# Editing a minibinder against a Burkholderiaceae histidine kinase

The target is a Burkholderiaceae histidine kinase, possibly a single domain of it: MANLVVVDDEPLVTDFLKFLLQDLGHVVHAASNGADGLQTIQRIRPSLVVTDFMMPVSSGVDLARALSGDDDFRRIPIVLCSAAPHAIDPADRALFAAILQKPYPPYRLIELVTLHVERGGAGLRGQP

The starting binder is: SGLDFIAFFFEEWVPEVKDPADRARAQALYEELKAGIETDPAGVLEAFKEKTRILVAIYRRER

Structures and outcomes alike are computed, so a prediction, not an assay, settles each result.

## Lysine 34 to leucine, arginine 63 to glutamine

What do these binder edits do to predicted affinity?

Result: They raise it, and this candidate becomes the working design. The starting binder has no reliable placement on the target, whereas this one does. Binder Leu34 makes no lasting contact and Gln63 only grazes target Tyr107, so contacts do not explain the gain.

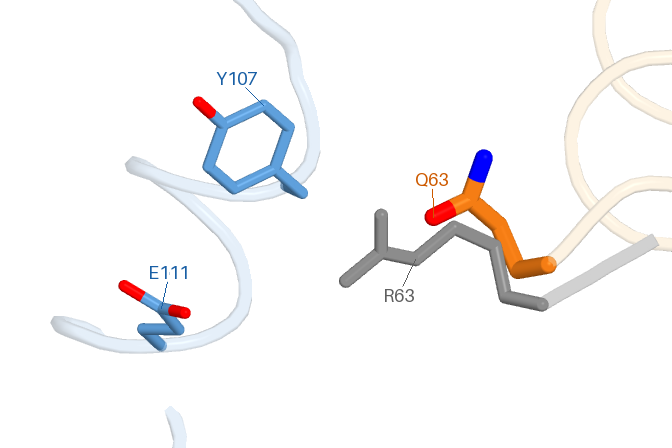
Arginine 63 to glutamine near target Tyr107 and Glu111, with the old side chain gray, the new orange and target residues blue. Throughout, dashed lines are the polar contacts of just the one model drawn; the text follows the consensus of the predictions, so the two can differ.

## Serine 1 to tyrosine, phenylalanine 5 to leucine, isoleucine 37 to methionine, threonine 52 to tyrosine

Is it true that these edits would leave binding unaffected?

Result: No, predicted binding drops sharply. In the working design, Phe5 rests against target Val13 and Phe16, and Thr52 against target Phe16 and Phe19. The candidate cannot be placed reliably, perhaps because it loses a ring at position 5 or crowds position 52.

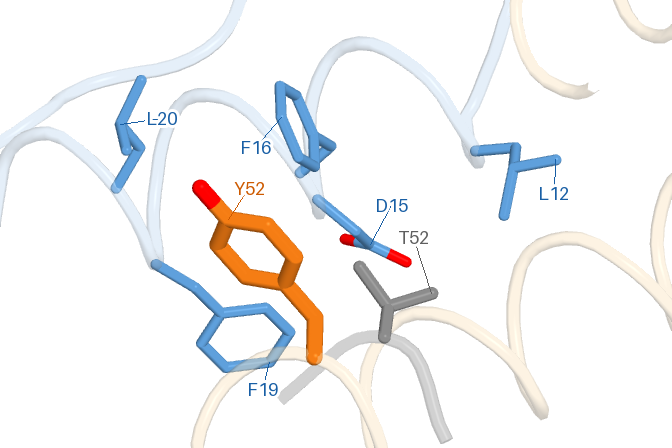
Threonine 52 to tyrosine, overlaid on the earlier pose, with target Leu12, Asp15, Phe16, Phe19 and Leu20.

## Isoleucine 6 to alanine, glutamate 50 to glutamine

Is this candidate expected to keep, gain or lose binding?

Result: It is expected to lose a great deal. Binder Ile6 touches target Leu12 beforehand, while Glu50 has no stable partner. Afterward no dependable pose emerges, and either edit could be responsible.

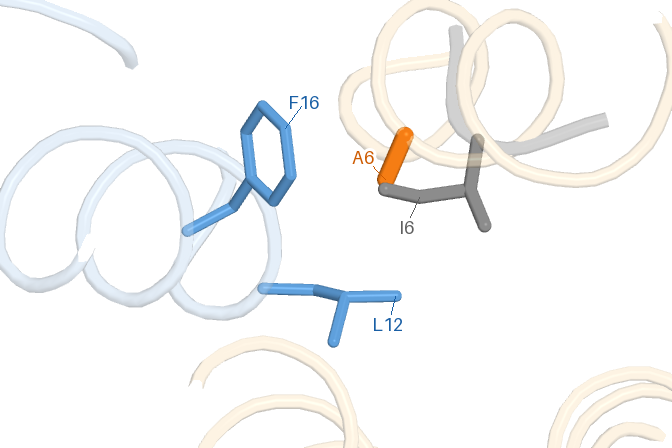
Isoleucine 6 to alanine, overlaid on the earlier pose, with target Leu12 and Phe16.

## Phenylalanine 8 to leucine

Is the binder predicted to bind better with this edit?

Result: No, much worse. Binder Phe8 lies against target Pro103, and with leucine the docking becomes uncertain. Aromatic rings often sit well on proline, a fit that branched leucine may not reproduce.

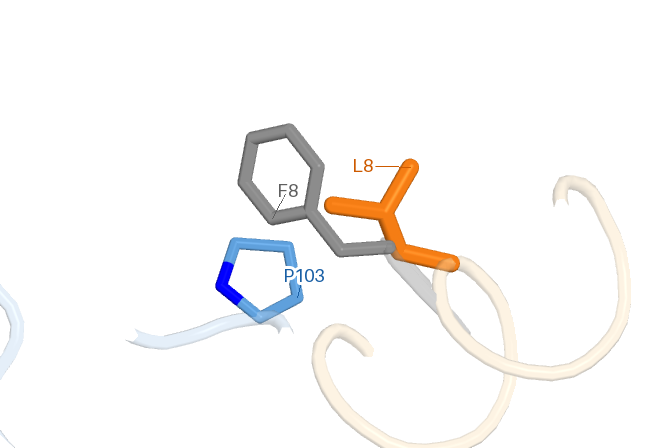
Phenylalanine 8 to leucine beside target Pro103.

## Glycine 2 to proline

What does proline here do to computed affinity?

Result: It lowers it greatly. The backbone of binder Gly2 hydrogen-bonds to target Glu10, but the candidate has no settled pose. Proline lacks an amide hydrogen and restricts the backbone, which may disrupt that bond.

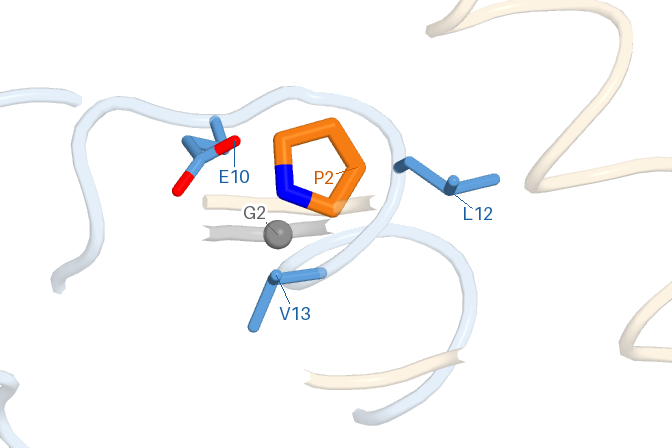
Glycine 2 to proline, overlaid on the earlier pose, with target Glu10, Leu12 and Val13.

## Tryptophan 13 to leucine, leucine 29 to tryptophan, leucine 45 to phenylalanine

Would these edits leave binding unaffected?

Result: No, predicted binding rises, and all three are carried forward. None of the old residues holds a target contact. Now Leu13 meets target Pro106, Phe45 meets target Leu12, Asp15 and Phe16, and Trp29 stays unengaged. As the pose shifts, binder Phe9 gains target Leu20 and Tyr104, while binder Thr52 leaves target Phe19. Broader hydrophobic packing plausibly explains the joint gain.

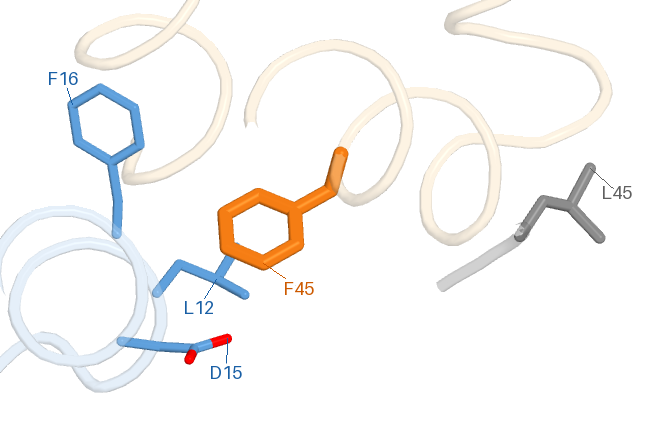
Leucine 45 to phenylalanine with target Leu12, Asp15 and Phe16, the old binder overlaid on the new pose.

## Phenylalanine 45 to tyrosine, glutamate 50 to valine, tyrosine 59 to leucine

Should we expect binding to be kept, gained or lost?

Result: A large loss is predicted. Binder Tyr45 keeps the old packing and adds hydrogen bonds to target Asp15 and the nearby backbone. However, position 59 loses target Tyr107, and position 50 its faint touch on target Phe19. The new bonds may not repay the lost packing or the cost of burying a hydroxyl.

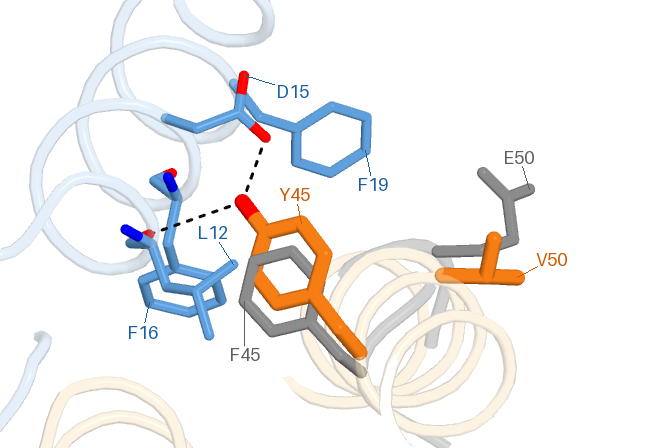
Phenylalanine 45 to tyrosine and glutamate 50 to valine, with target Leu12, Asp15, Phe16 and Phe19.

## Glutamate 12 to aspartate, glutamate 16 to leucine, arginine 53 to glutamine

Is modelled binding better with these edits?

Result: No, far worse. Binder Glu12 originally leans on target Pro105, Glu16 on target Tyr107, and Arg53 on target Phe19 and Asp23. The candidate lacks a trustworthy pose, suggesting that some of these long, charged side chains supply useful packing.

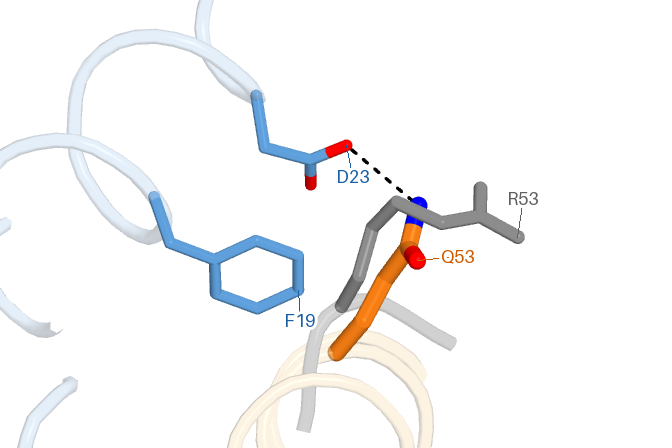
Arginine 53 to glutamine beside target Phe19 and Asp23.

## Glutamate 50 to glutamine

What does this edit alone do to predicted affinity?

Result: It lowers it. Binder Glu50 only brushes target Phe19, whereas Gln50 packs against it, and binder Arg53 gains a salt bridge to target Asp23. These added contacts leave the decline unexplained.

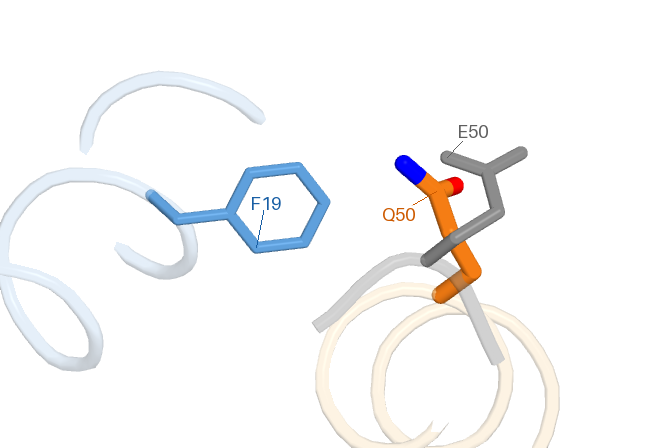
Glutamate 50 to glutamine beside target Phe19.

## Phenylalanine 5 to isoleucine, leucine 13 to valine, phenylalanine 45 to lysine, lysine 49 to phenylalanine

Is it true that binding would stay the same?

Result: No, predicted binding falls steeply. The edits remove two binder rings that touch target Phe16, shorten the side chain on target Pro106, and eliminate Lys49's salt bridge to target Asp15. Any of these could explain why no reliable pose remains.

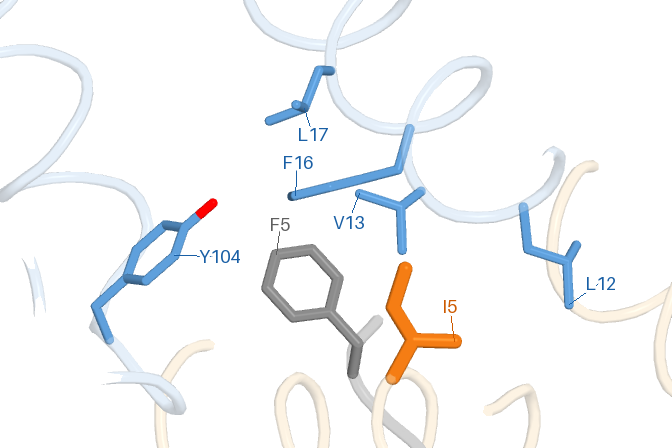
Phenylalanine 5 to isoleucine with target Leu12, Val13, Phe16, Leu17 and Tyr104.

## Leucine 13 to arginine, glutamate 46 to aspartate

Is binding expected to hold, grow or weaken?

Result: It is expected to weaken greatly. Beforehand, binder Leu13 sits on target Pro106, and Glu46 lies near the similarly charged target Asp15. Placement now becomes uncertain. Arginine may suit the nonpolar proline poorly, though its effect is not isolated.

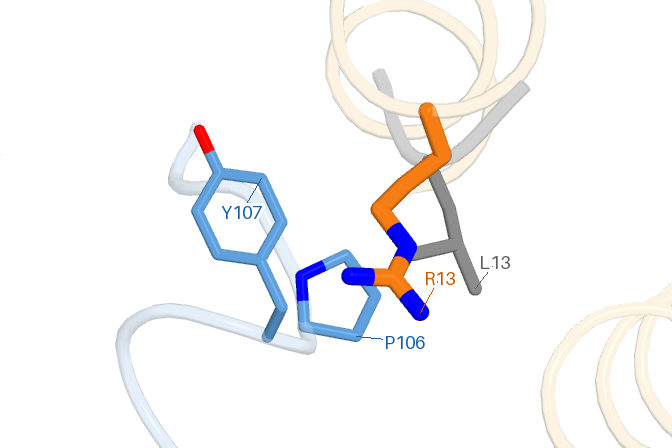
Leucine 13 to arginine beside target Pro106 and Tyr107.

## Isoleucine 6 to alanine

Is the binder predicted to bind better with this edit alone?

Result: Yes, far better, and Ala6 joins the working design. Ile6 touches target Leu12 and Phe16, while alanine keeps only the latter. Binder Phe5 gains target Leu17, and binder Phe45 leaves target Asp15. A small, helix-friendly residue may let its neighbor seat more deeply. The earlier loss with Ala6 involves both Gln50 and a different working design, so context matters.

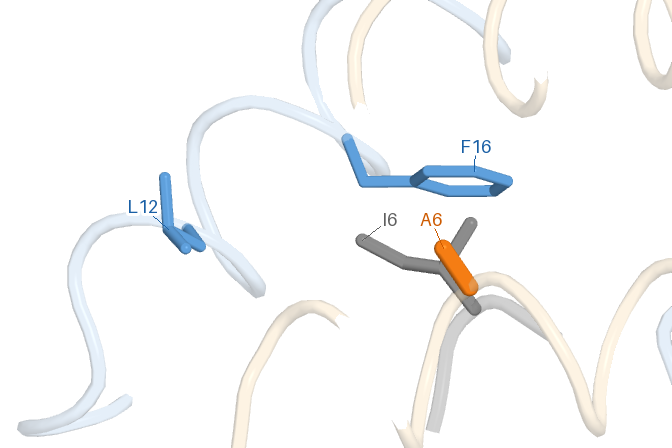
Isoleucine 6 to alanine beside target Leu12 and Phe16.

## Alanine 7 to isoleucine, phenylalanine 8 to asparagine, valine 56 to threonine, arginine 60 to leucine

What do these edits do to modelled affinity?

Result: They raise it, and all four are kept. Binder position 7 remains unengaged, Asn8 keeps target Pro103 but loses Tyr104, Thr56 keeps target Leu20 but loses Ile110, and Leu60 has a lighter touch on target Leu24. Binder Glu12 gains target Pro103 and Tyr104, perhaps using room vacated by the ring, but no single edit can be credited.

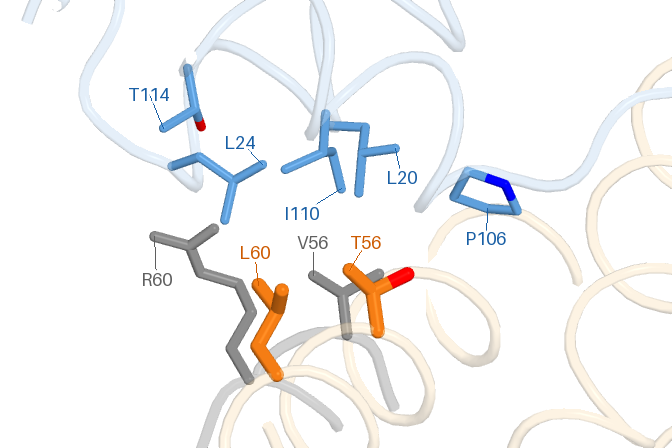
Valine 56 to threonine and arginine 60 to leucine, with target Leu20, Leu24, Pro106, Ile110 and Thr114.

## Glutamate 50 to glutamine, lysine 51 to tyrosine, tyrosine 59 to leucine

Would binding be unchanged by these edits?

Result: No, predicted binding drops heavily. Binder Gln50 engages target Phe19 more fully and position 51 still has no partner. Leu59 again loses target Tyr107, and binder Phe9 and Glu12 lose target Pro105. The missing aromatic contact is a suspect, alongside Gln50.

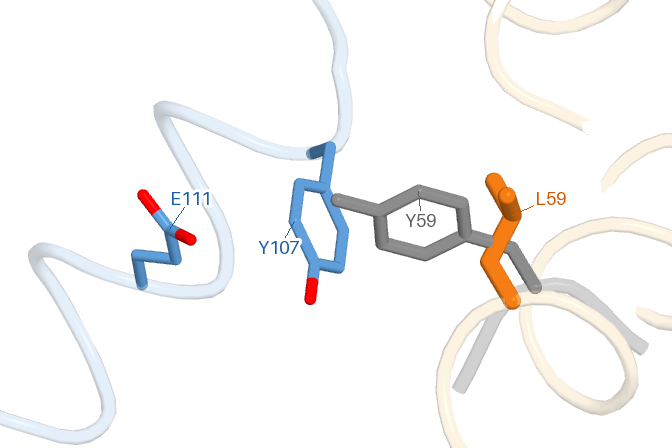
Tyrosine 59 to leucine beside target Tyr107 and Glu111.

## Alanine 6 to phenylalanine, glutamate 46 to arginine, lysine 49 to tryptophan, tyrosine 59 to arginine

Is this candidate likely to keep, gain or lose binding?

Result: A large loss is predicted. Binder Arg46 might relieve repulsion from target Asp15, but Lys49's salt bridge to that residue is removed, as is the ring on target Tyr107. Bulk at position 6 may also crowd target Phe16. No convincing pose emerges.

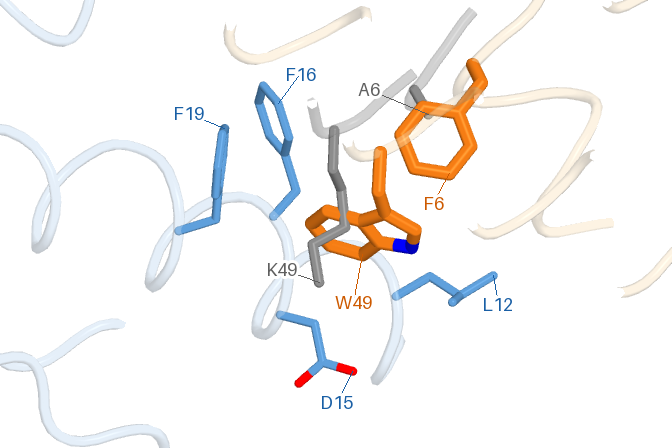
Lysine 49 to tryptophan and alanine 6 to phenylalanine, with target Leu12, Asp15, Phe16 and Phe19.

## Glutamate 12 to proline, arginine 53 to tyrosine

Does computed binding improve with this pair?

Result: No, it is much worse. Binder Pro12 gives up glutamate's contacts with target Pro103, Tyr104 and Pro105, and may distort the binder's first helix. Binder Tyr53 adds a hydrogen bond to target Asp23 but loses target Phe19.

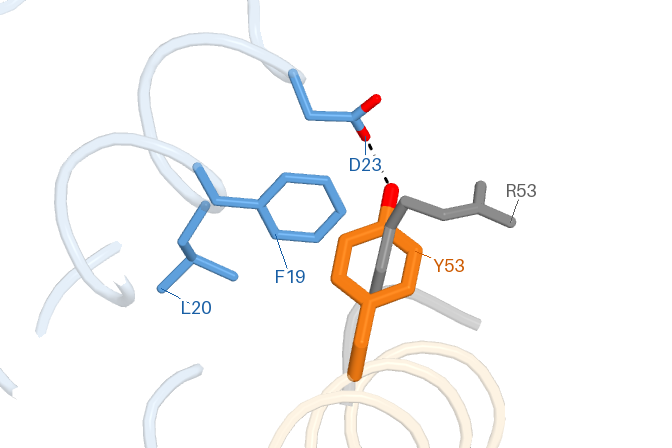
Arginine 53 to tyrosine with target Phe19, Leu20 and Asp23.

## Glutamate 12 to tyrosine, glutamate 16 to isoleucine, arginine 53 to phenylalanine, tyrosine 59 to phenylalanine

What happens to predicted affinity with these edits?

Result: It falls greatly. The binder docks differently: position 12 moves from the target's Pro103 loop to its Phe16 and Phe19, and position 53 moves onto that loop. Binder positions 16 and 59 both leave target Tyr107. The replaced charges may help set the orientation.

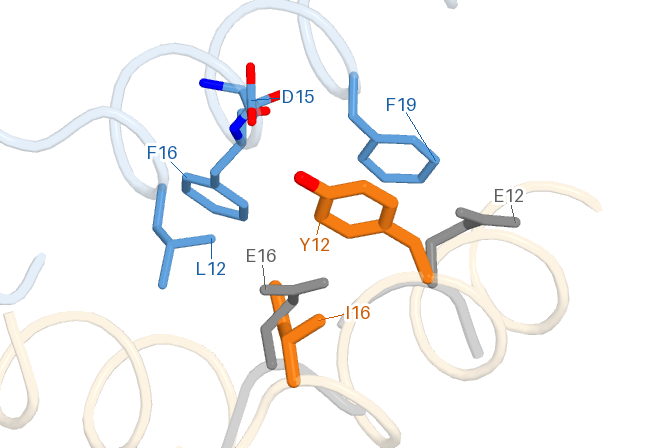
Glutamate 12 to tyrosine and glutamate 16 to isoleucine, with target Leu12, Asp15, Phe16 and Phe19, the old binder overlaid on the new pose.

## Phenylalanine 48 to valine, glutamate 50 to glutamine

Is it true that this pair would leave binding unaffected?

Result: No, predicted binding drops. Before and after, binder position 48 merely skims target Phe16, and position 50 target Phe19. Binder Phe9 loses target Leu17 and Pro105, suggesting an indirect effect, though Gln50 alone could account for the decline.

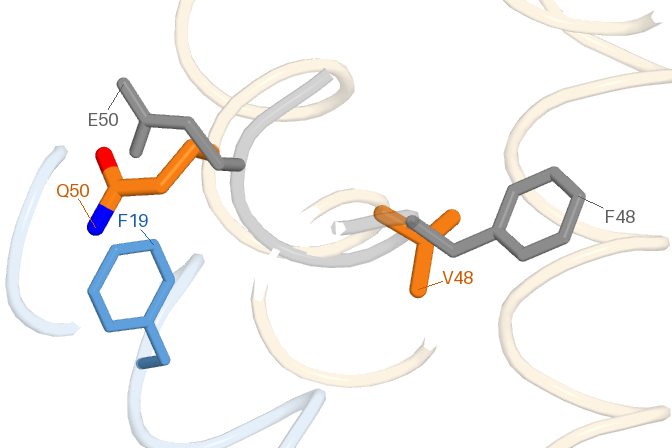
Phenylalanine 48 to valine and glutamate 50 to glutamine, with target Phe19.

## Lysine 49 to threonine

Should this candidate keep, gain or lose binding?

Result: It is predicted to lose a great deal. Binder Thr49 retains lysine's contacts with target Phe16 and Phe19, but not its salt bridge to target Asp15. That pairing seems important, since neither a new bridge from binder Arg53 to target Asp23 nor reduced repulsion at binder Glu46 compensates.

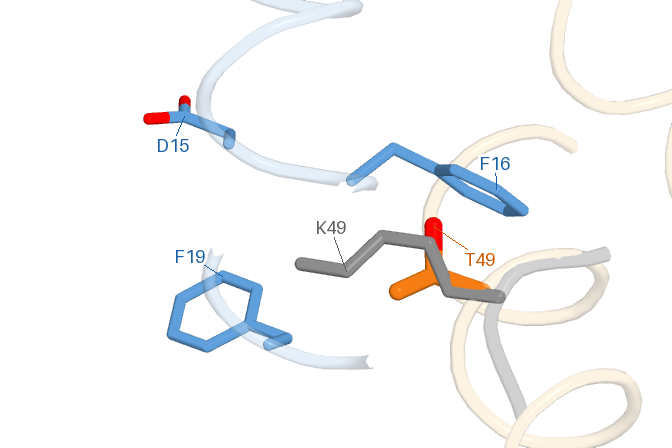
Lysine 49 to threonine with target Asp15, Phe16 and Phe19.

## What does this target want from a binder?

The best design, predicted to bind far better than the start, is: SGLDFAINFFEELVPEVKDPADRARAQAWYEELLAGIETDPAGVFEAFKEKTRILTAIYLREQ

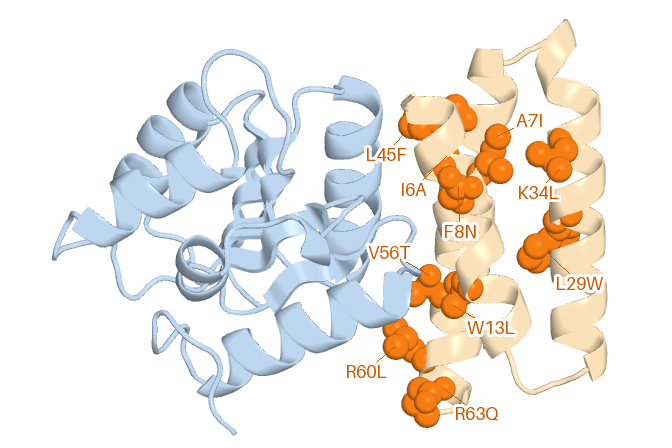
The final complex, with the target pale blue, the binder pale orange and side chains that differ from the start as orange spheres.

The predictions favor a hydrophobic center formed by the binder's first and third helices. Binder Phe5, Phe9 and Phe45 surround target Phe16 and together cover target Leu12, Val13, Leu17 and Leu20. Small side chains fit alongside them: binder Ala6, supported by a single edit, plus Thr52 and Thr56.

At one edge, they favor a long, positive binder Lys49 opposite target Asp15, with binder Arg53 lying over target Phe19 and Asp23. At the other, the binder's long Glu12 and Glu16, nonpolar Leu13 and aromatic Tyr59 follow the target from Pro103 to Tyr107, although their support comes from combined edits.

They disfavor binder proline at position 2, leucine at 8, threonine at 49 and glutamine at 50. Less certainly, they disfavor bulk at 6 or 52, proline at 12, and replacing the residues at 5, 45 or 59. An added hydrogen bond or salt bridge does not ensure better predicted binding.